# Single replacements in a minibinder against a Lysinibacillus protein

## The starting design

The starting design was a 65-residue minibinder whose two helices and connecting loop lay against a largely helical surface of its target, a phage head morphogenesis domain-containing protein from Lysinibacillus. Binding was never measured; all structures and outcomes were computed predictions.

Target sequence, possibly a single domain: MEEQASKTAWLTKVWMSSLDTRVRKSHRKLDGQKADKDGYFHYGKWKSKAPRLWDVASMDIQCRCHTIYMVNGKLPEYRRGIDYMDDTYQKKLAARIDAYMSDLGLTYKQAFNKAYKEVKPPSVTIPFISYEEWRNQFSGKG

Starting binder sequence: MRRRRRRRRRMLRRRLRMLKRRLEVLEEMLKENGDGDDGVDRDLIEPMMARLRDMMREIERELRQ

Modelled complex:
Amino acid sequence: MEEQASKTAWLTKVWMSSLDTRVRKSHRKLDGQKADKDGYFHYGKWKSKAPRLWDVASMDIQCRCHTIYMVNGKLPEYRRGIDYMDDTYQKKLAARIDAYMSDLGLTYKQAFNKAYKEVKPPSVTIPFISYEEWRNQFSGKG
Amino acid sequence: MRRRRRRRRRMLRRRLRMLKRRLEVLEEMLKENGDGDDGVDRDLIEPMMARLRDMMREIERELRQ
């Protein structure tokens, strides 16, 4: 039982995926998982006490996930994520794409692929939402 | 019909065609990436698609005037 007397804080370790585009599918599913009583996270038959400690290449290589702690059963109010919708970022990206098409004669696809690697979106503090909720904000219906 | 109005409407239709072509390119790129962990990130493609759709809606509104 994680619940405790009001005088004493208790901590629960929680898997936190990076809110960016390169998080692998398995780790997207781990987002929000609480470690068990022995401190392990679980994915299928594998377990790990922390990111990069699965001892499985497909789970460890280039992983940028981290852990946080719930205090008395409460998540933090905020987390960090990449704001791909930022207006300044989008304008810079569009301008770079147009410049590559005009100056280098690239197709739109080529210009996009070149430009997105060079124009960096901002990192921002947002209300605490799951990886899935964060990702869905870009996928408007319609 | 004034010459200036016809020139503006022609420019708007040309821009609309360009935006439609760009949206189609992005949709194809999105299919190529699927749910995979490689290629151009969906989080980069979908925000640009939303922006393009907004621009198209504004142009369509102006053409209705």
């Amino acid at each position: 039982m994680e619940e405790q007397a009001s005088k004493t804080a208790w901590l629960t370790k929680v898997w936190m995926s990076s809110l960016d585009t390169r998080v692998r599918k398995s780790h997207r599913k781990l987002d929000g998982q609480k470690a068990d009583k022995d401190g392990y996270f679980h994915y299928g038959k594998w377990k790990s006490k922390a990111p990069r400690l699965w001892d499985v290449a497909s789970m460890d290589i280039q992983c940028r996930c981290h852990t946080i702690y719930m205090v008395n059963g409460k998540l933090p109010e905020y987390r960090r994520g990449i704001d791909y919708m930022d207006d300044t970022y989008q304008k810079k990206l569009a301008a770079r794409i147009d410049a590559y098409m005009s100056d280098l004669g690239l197709t739109y696809k080529q210009a996009f692929n070149k430009a997105y690697k060079e124009v960096k979106p901002p990192s921002v503090t947002i209300p605490f939402i799951s990886y899935e909720e964060w990702r869905n904000q870009f996928s408007g219906k319609g | 019909m004034r010459r200036r109005r016809r020139r503006r409407r022609r420019m708007l239709r040309r821009r609309l065609r360009m935006l439609k072509r760009r949206l189609e390119v992005l949709e194809e790129m999105l299919k190529e990436n699927g749910d995979g962990d490689d290629g151009v990130d969906r989080d980069l493609i979908e925000p640009m698609m939303a922006r393009l759709r907004d621009m198209m809606r504004e142009i369509e509104r102006e053409l209705r005037q």

On the binder's first helix, V25, L26 and M29 covered a patch formed by target Y108, K109 and F112. Salt bridges flanked them, from binder R22 to target D98 and from binder E32 to target K109. The loop reached target T21, F112 and Y116. On the second helix, L44, I45, P47 and M48 met a hydrophobic surface comprising target Y84, M85, L93, F112, Y116 and F138. Each mutant was made from, and compared with, the running best, initially this design.

## R51→I

Binder R51, on the second helix, rested against target Q90. Its replacement with isoleucine was predicted to weaken affinity greatly and was discarded. No reliable pose emerged, so new contacts could not be assigned. A short, branched hydrocarbon may have been a poor partner for this polar spot.

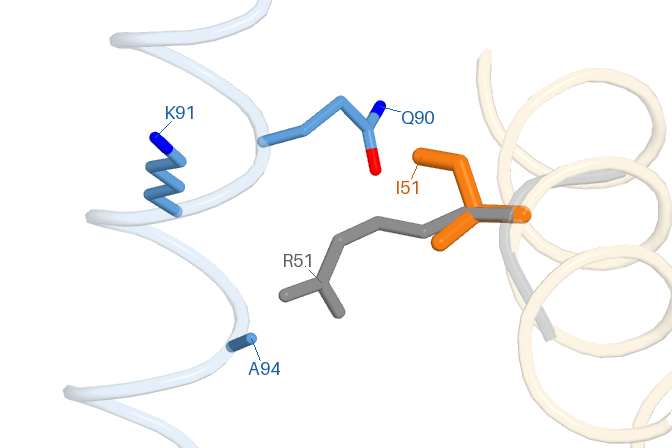
R51→I beside target Q90, K91 and A94, with the old side chain in gray, the new one in orange and target residues in blue. Each close-up shows one of several predicted models, with close polar atoms joined by dashes; the text counts only contacts that most of the models share.

## V40→I

In the binder's loop, V40 touched target F112 and Y116. Swapping in isoleucine left about as good a binder in the prediction, and valine stayed. I40 retained only the Y116 contact, while binder D37 gained a salt bridge to target K25, changes that may have offset each other.

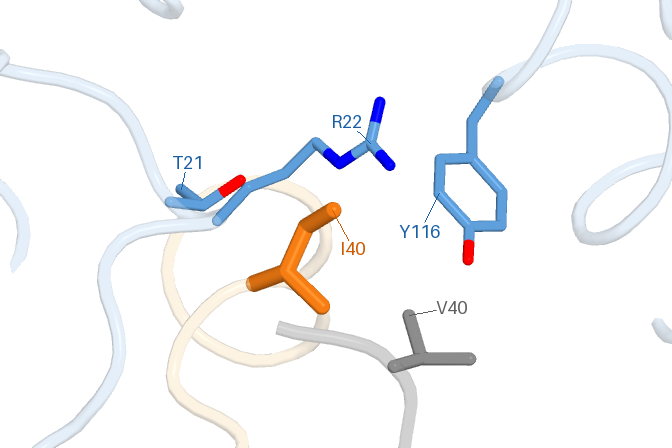
V40→I with target T21, R22 and Y116.

## M29→K

Lysine replaced binder M29, which lay against target K109 and F112 from the first helix. In this mutant, the modelled association was far weaker than in the running best. The binder could not be placed with confidence, plausibly because a positive charge was unwelcome beside another lysine and on a hydrophobic patch.

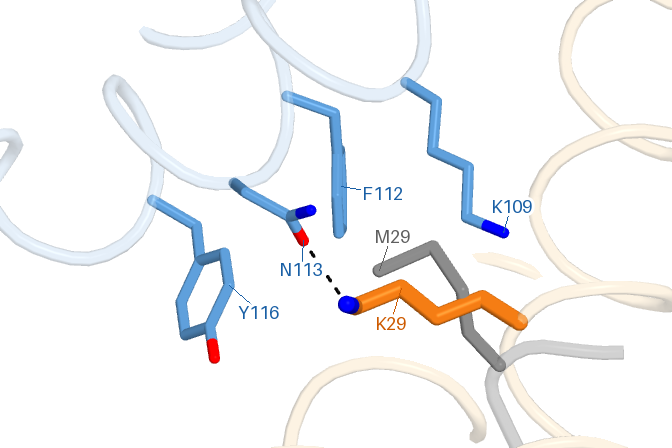
M29→K with target K109, F112, N113 and Y116.

## R42→F

Binder R42, at the start of the second helix, sat near the like charge of target R135. When the binder took on phenylalanine here, predicted binding hardly changed, and arginine was retained. F42 leaned on target K25. Any repulsion from the original arginine had apparently cost little.

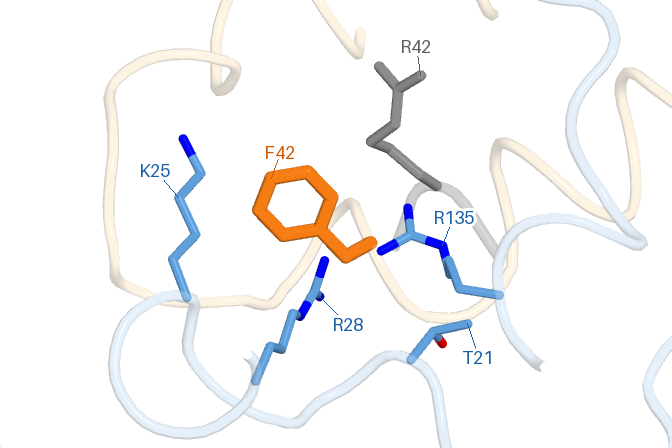
R42→F with target T21, K25, R28 and R135.

## E32→Y

Tyrosine replaced binder E32, the first-helix salt-bridge partner of target K109. The mutant was computed to bind far more loosely than the running best, and it had no dependable pose. A neutral ring could not preserve the charge pair, which probably helped to fix this end of the helix.

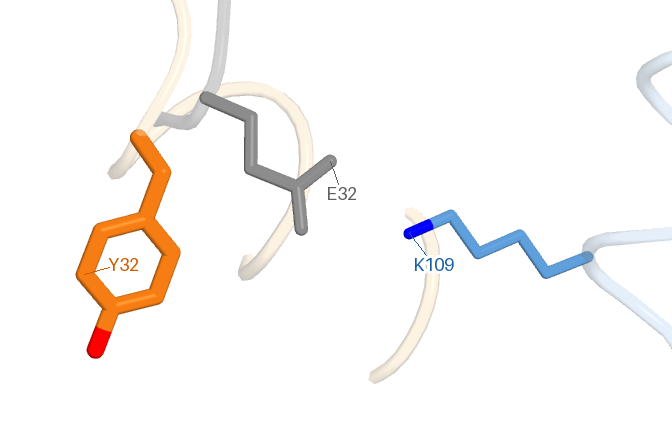
E32→Y beside target K109.

## D35→E

Binder D35, in the loop, only grazed target K25. The predicted effect of lengthening it to glutamate was essentially neutral, and the replacement was not kept. E35 remained at the margin of the same lysine, suggesting that extra reach offered little.

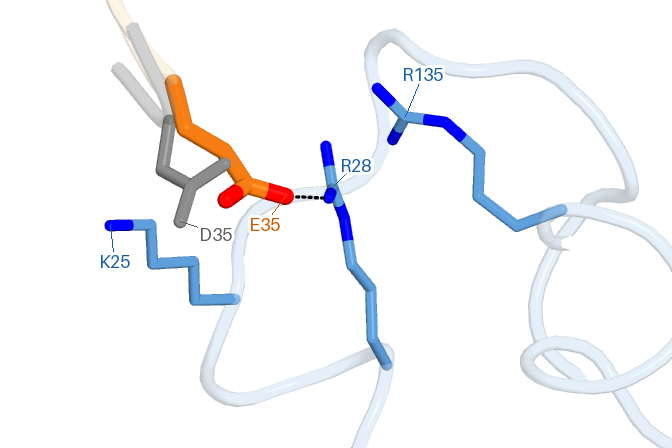
D35→E with target K25, R28 and R135.

## L26→M

On the first helix, binder L26 pressed against target Y108 and F112. Methionine in its place sharply weakened predicted affinity and was rejected. No trustworthy pose was available to explain the loss. Since both residues are hydrophobic, the shape of leucine may have mattered.

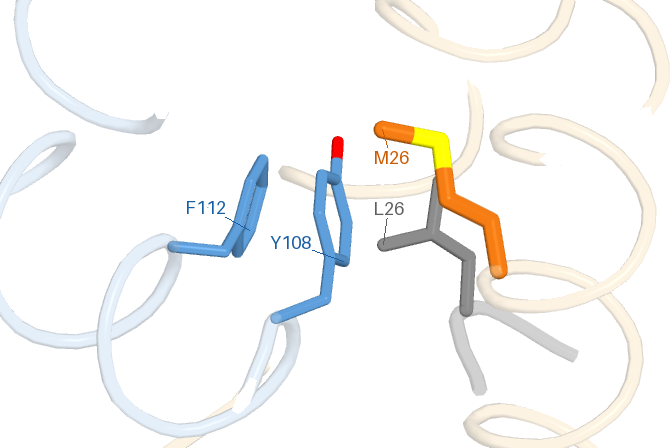
L26→M beside target Y108 and F112.

## R53→Y

Binder R53, on the second helix, scarcely reached target G142. Exchanging it for tyrosine gave a binder expected to be about equally good, so the running best stood. Y53 made no persistent target contact, consistent with a peripheral position.

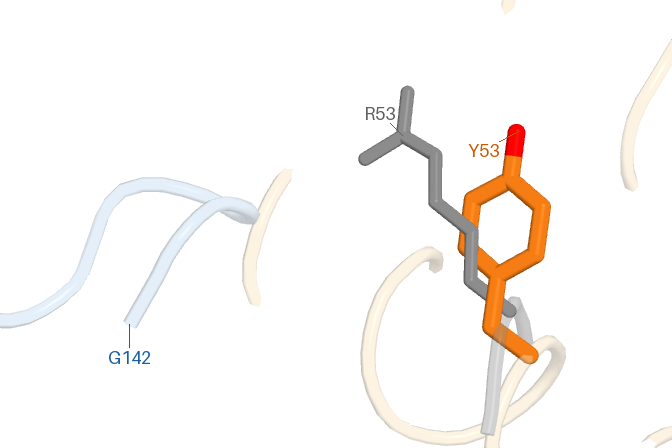
R53→Y with target G142.

## P47→Q

Glutamine replaced binder P47, a second-helix residue nestled among target Y84, M85 and F138. The mutant's predicted hold on the target was much weaker than that of the running best, and its placement was uncertain. Although proline often disturbs helices, its compact, nonpolar ring probably suited this cluster better than a flexible amide.

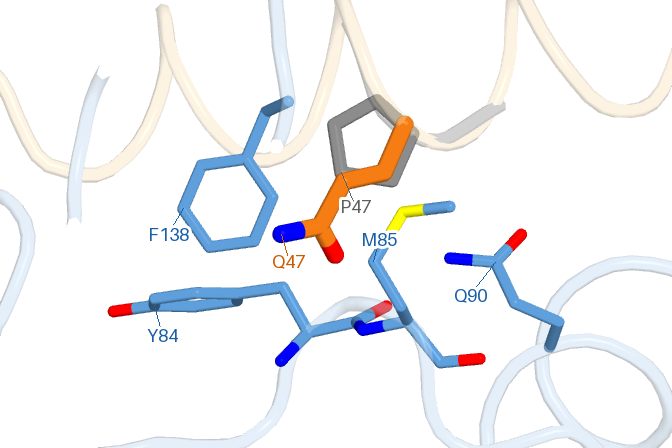
P47→Q with target Y84, M85, Q90 and F138.

## L26→I

Binder L26, in contact with target Y108 and F112, was changed to its isomer isoleucine. The result was a large loss of computed binding, and leucine remained. The mutant lacked a convincing pose. Together with L26→M, this suggested that the aromatic pair required a particular shape, which neither an unbranched chain nor one branched nearer the backbone supplied.

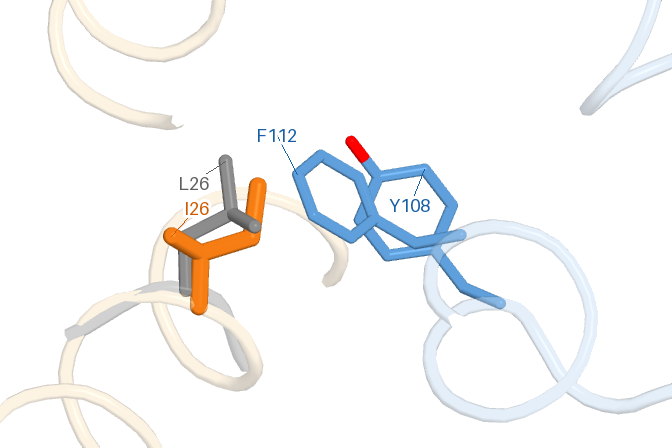
L26→I beside target Y108 and F112.

## D37→F

Phenylalanine replaced binder D37, a loop residue that brushed target R24 and K25. The mutant was predicted to be on par with the running best and was set aside. F37 found no lasting partner, perhaps because this basic edge offered little to a hydrophobic ring.

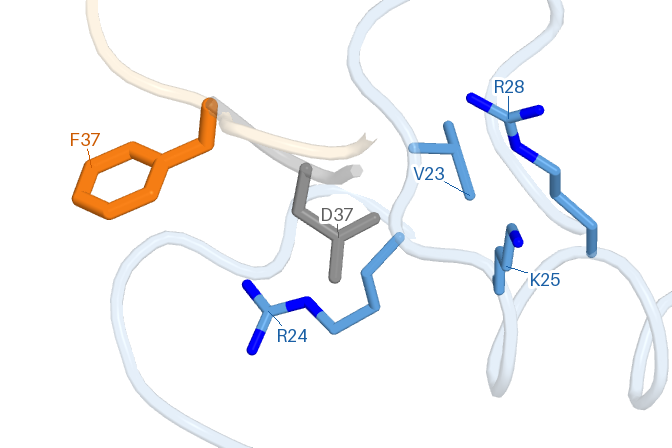
D37→F with target V23, R24, K25 and R28.

## D41→P

Binder D41, also in the loop, formed a hydrogen bond with target T21. The modelled effect of proline here was roughly neutral, and aspartate stayed. P41 lay against target Y116, and binder L44 gained contact with target Y89. The new packing may have compensated for the lost hydrogen bond.

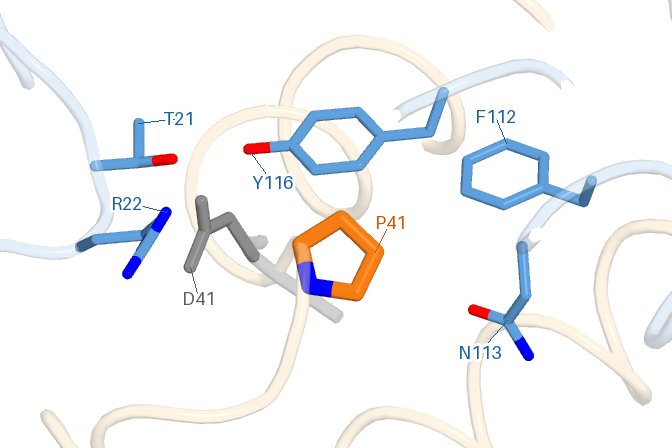
D41→P with target T21, R22, F112, N113 and Y116.

## M48→H

Binder M48, on the second helix, sat against target L93 and F112. Replacing it with histidine improved predicted affinity, and this mutant became the running best. H48 kept both contacts and added hydrogen bonds to target Q90 and Y108, while binder P47 reached target T21. The imidazole ring probably suited a site of mixed character, offering a flat face to the hydrophobic residues and nitrogens to the polar groups beside them.

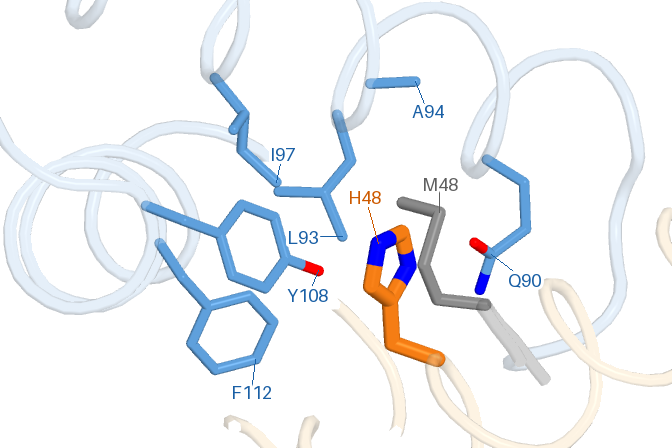
M48→H among target Q90, L93, A94, I97, Y108 and F112.

## D43→A

In the new running best, binder D43, early in the second helix, made a backbone hydrogen bond with target T21 and lay against target R22 in a salt bridge. Swapping in alanine yielded a stronger predicted binder, and the replacement was carried forward with H48.

The pose shifted, and A43 met target Y84 and F138. Binder D41 gained packing with target T21 and a salt bridge to target R135, which lost its bridge to binder E46. Binder P47 traded contact with target T21 for target M85, and binder A50 lost contact with M85. A small nonpolar side chain may have allowed better seating against the aromatic residues, although the gain could not be traced to any one contact.

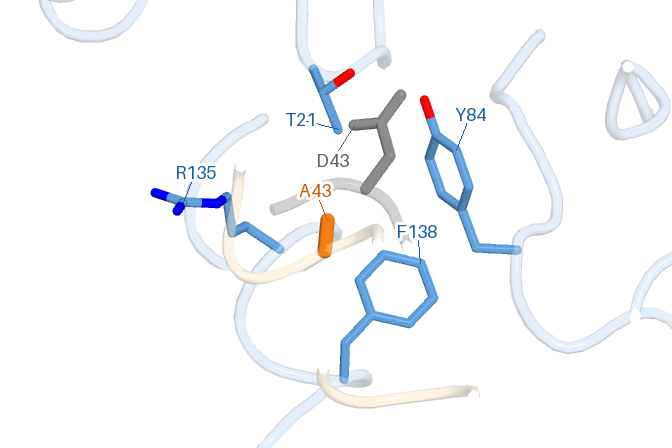
D43→A with target T21, Y84, R135 and F138.

## R22→V

Valine replaced the binder's own R22, which bridged to target D98 and lay along target Y108 from the first helix. In this mutant, computed binding was weaker than in the running best. V22 still touched Y108, but the salt bridge was gone, as were the contacts of binder A43, H48 and R51 with target Y84, A94 and K91, respectively. The charge pair probably helped to anchor the binder.

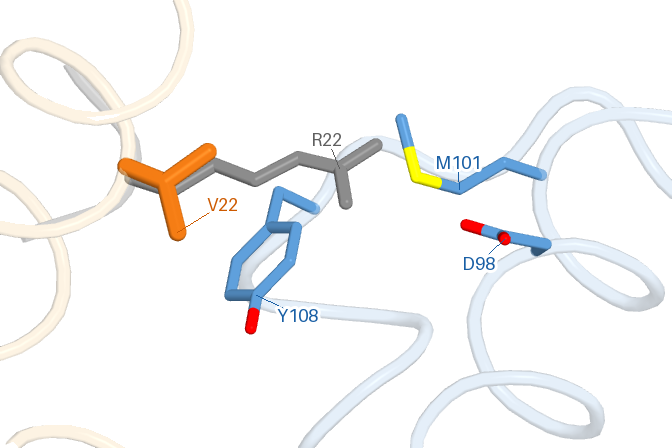
Binder R22→V with target D98, M101 and Y108.

## R53→M

Binder R53 still made only glancing contact with target G142. With methionine in its place, predicted binding was about the same, and the running best was retained. Like tyrosine before it, M53 did not steadily engage the target, again suggesting that this position contributed little.

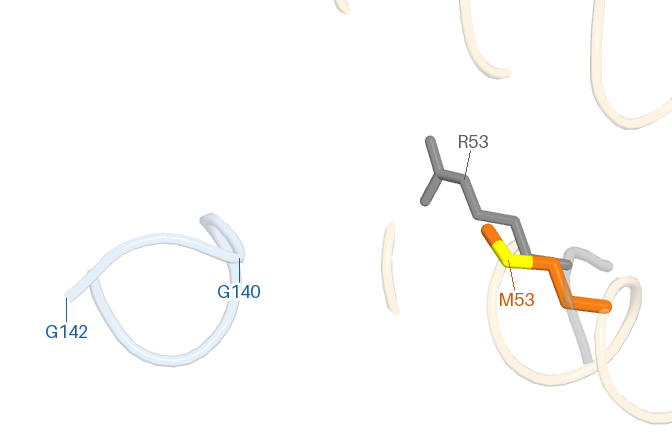
R53→M with target G140 and G142.

## V40→P

Proline replaced binder V40, which by this stage rested only on target Y116. The mutant was predicted to bind more tightly than the running best and succeeded it. P40 contacted both target F112 and Y116. Target R135 gained a backbone hydrogen bond with binder G34 and packing with binder D41, and binder R42 formed a hydrogen bond to target N136. Binder A43 and R51 lost contact with target Y84 and K91, respectively. Because the larger isoleucine had made little difference, albeit in an earlier background, the benefit plausibly came from proline restraining the loop in a favorable shape.

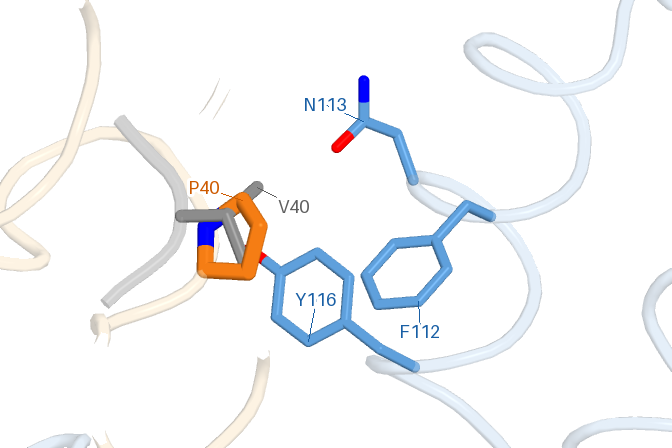
V40→P with target F112, N113 and Y116.

## R22→M

Binder R22, still paired with target D98 and touching target Y108, was changed to methionine. The predicted effect on binding was negative, and arginine was kept. M22 preserved the Y108 contact without the salt bridge, and target R135 lost its hydrogen bond with binder G34 and its packing with binder D41. Short and long nonpolar residues had thus both fallen short, pointing to charge as the likely requirement.

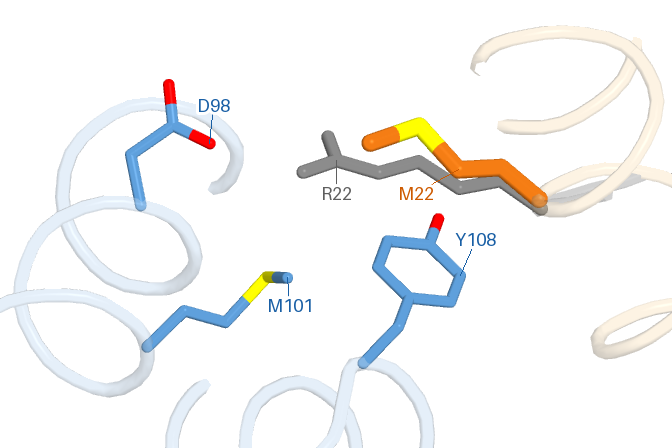
Binder R22→M with target D98, M101 and Y108.

## The final design and the target's preferences

The best design overall carried M48→H, D43→A and V40→P. It was predicted to bind far better than the starting design, with a confidently modelled interface.

Final binder sequence: MRRRRRRRRRMLRRRLRMLKRRLEVLEEMLKENGDGDDGPDRALIEPHMARLRDMMREIERELRQ

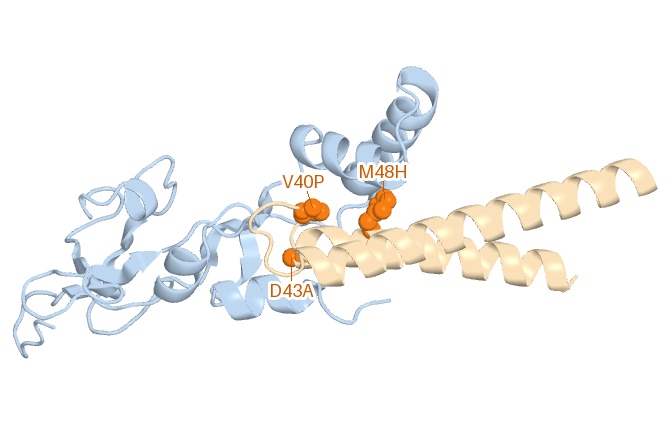
The whole final complex, with the target in pale blue, the binder in pale orange and the side chains that differ from the start as orange spheres.

On the binder's first helix, the predictions favored a hydrophobic center between complementary charges: L26 and M29 on the patch around target Y108 and F112, R22 opposite target D98, and E32 opposite target K109. They argued against removing either charge, placing lysine at position 29, or exchanging L26 even for a similar residue.

On the second helix, they favored compact, nonpolar A43 and P47 near target F138, a histidine at position 48 able both to pack and to hydrogen-bond with target Q90, and the long, charged R51, which in the final design bridged to target D87. Glutamine at position 47 and isoleucine at position 51 were strongly disfavored. Binder V25, L44 and I45 also supplied packing but were never varied.

In the loop, the predictions favored proline at position 40, against target F112 and Y116. Binder positions 35, 37, 41, 42 and 53 tolerated the replacements tried without benefit, although all but position 53 engaged the target more extensively in the final design and might be less forgiving there.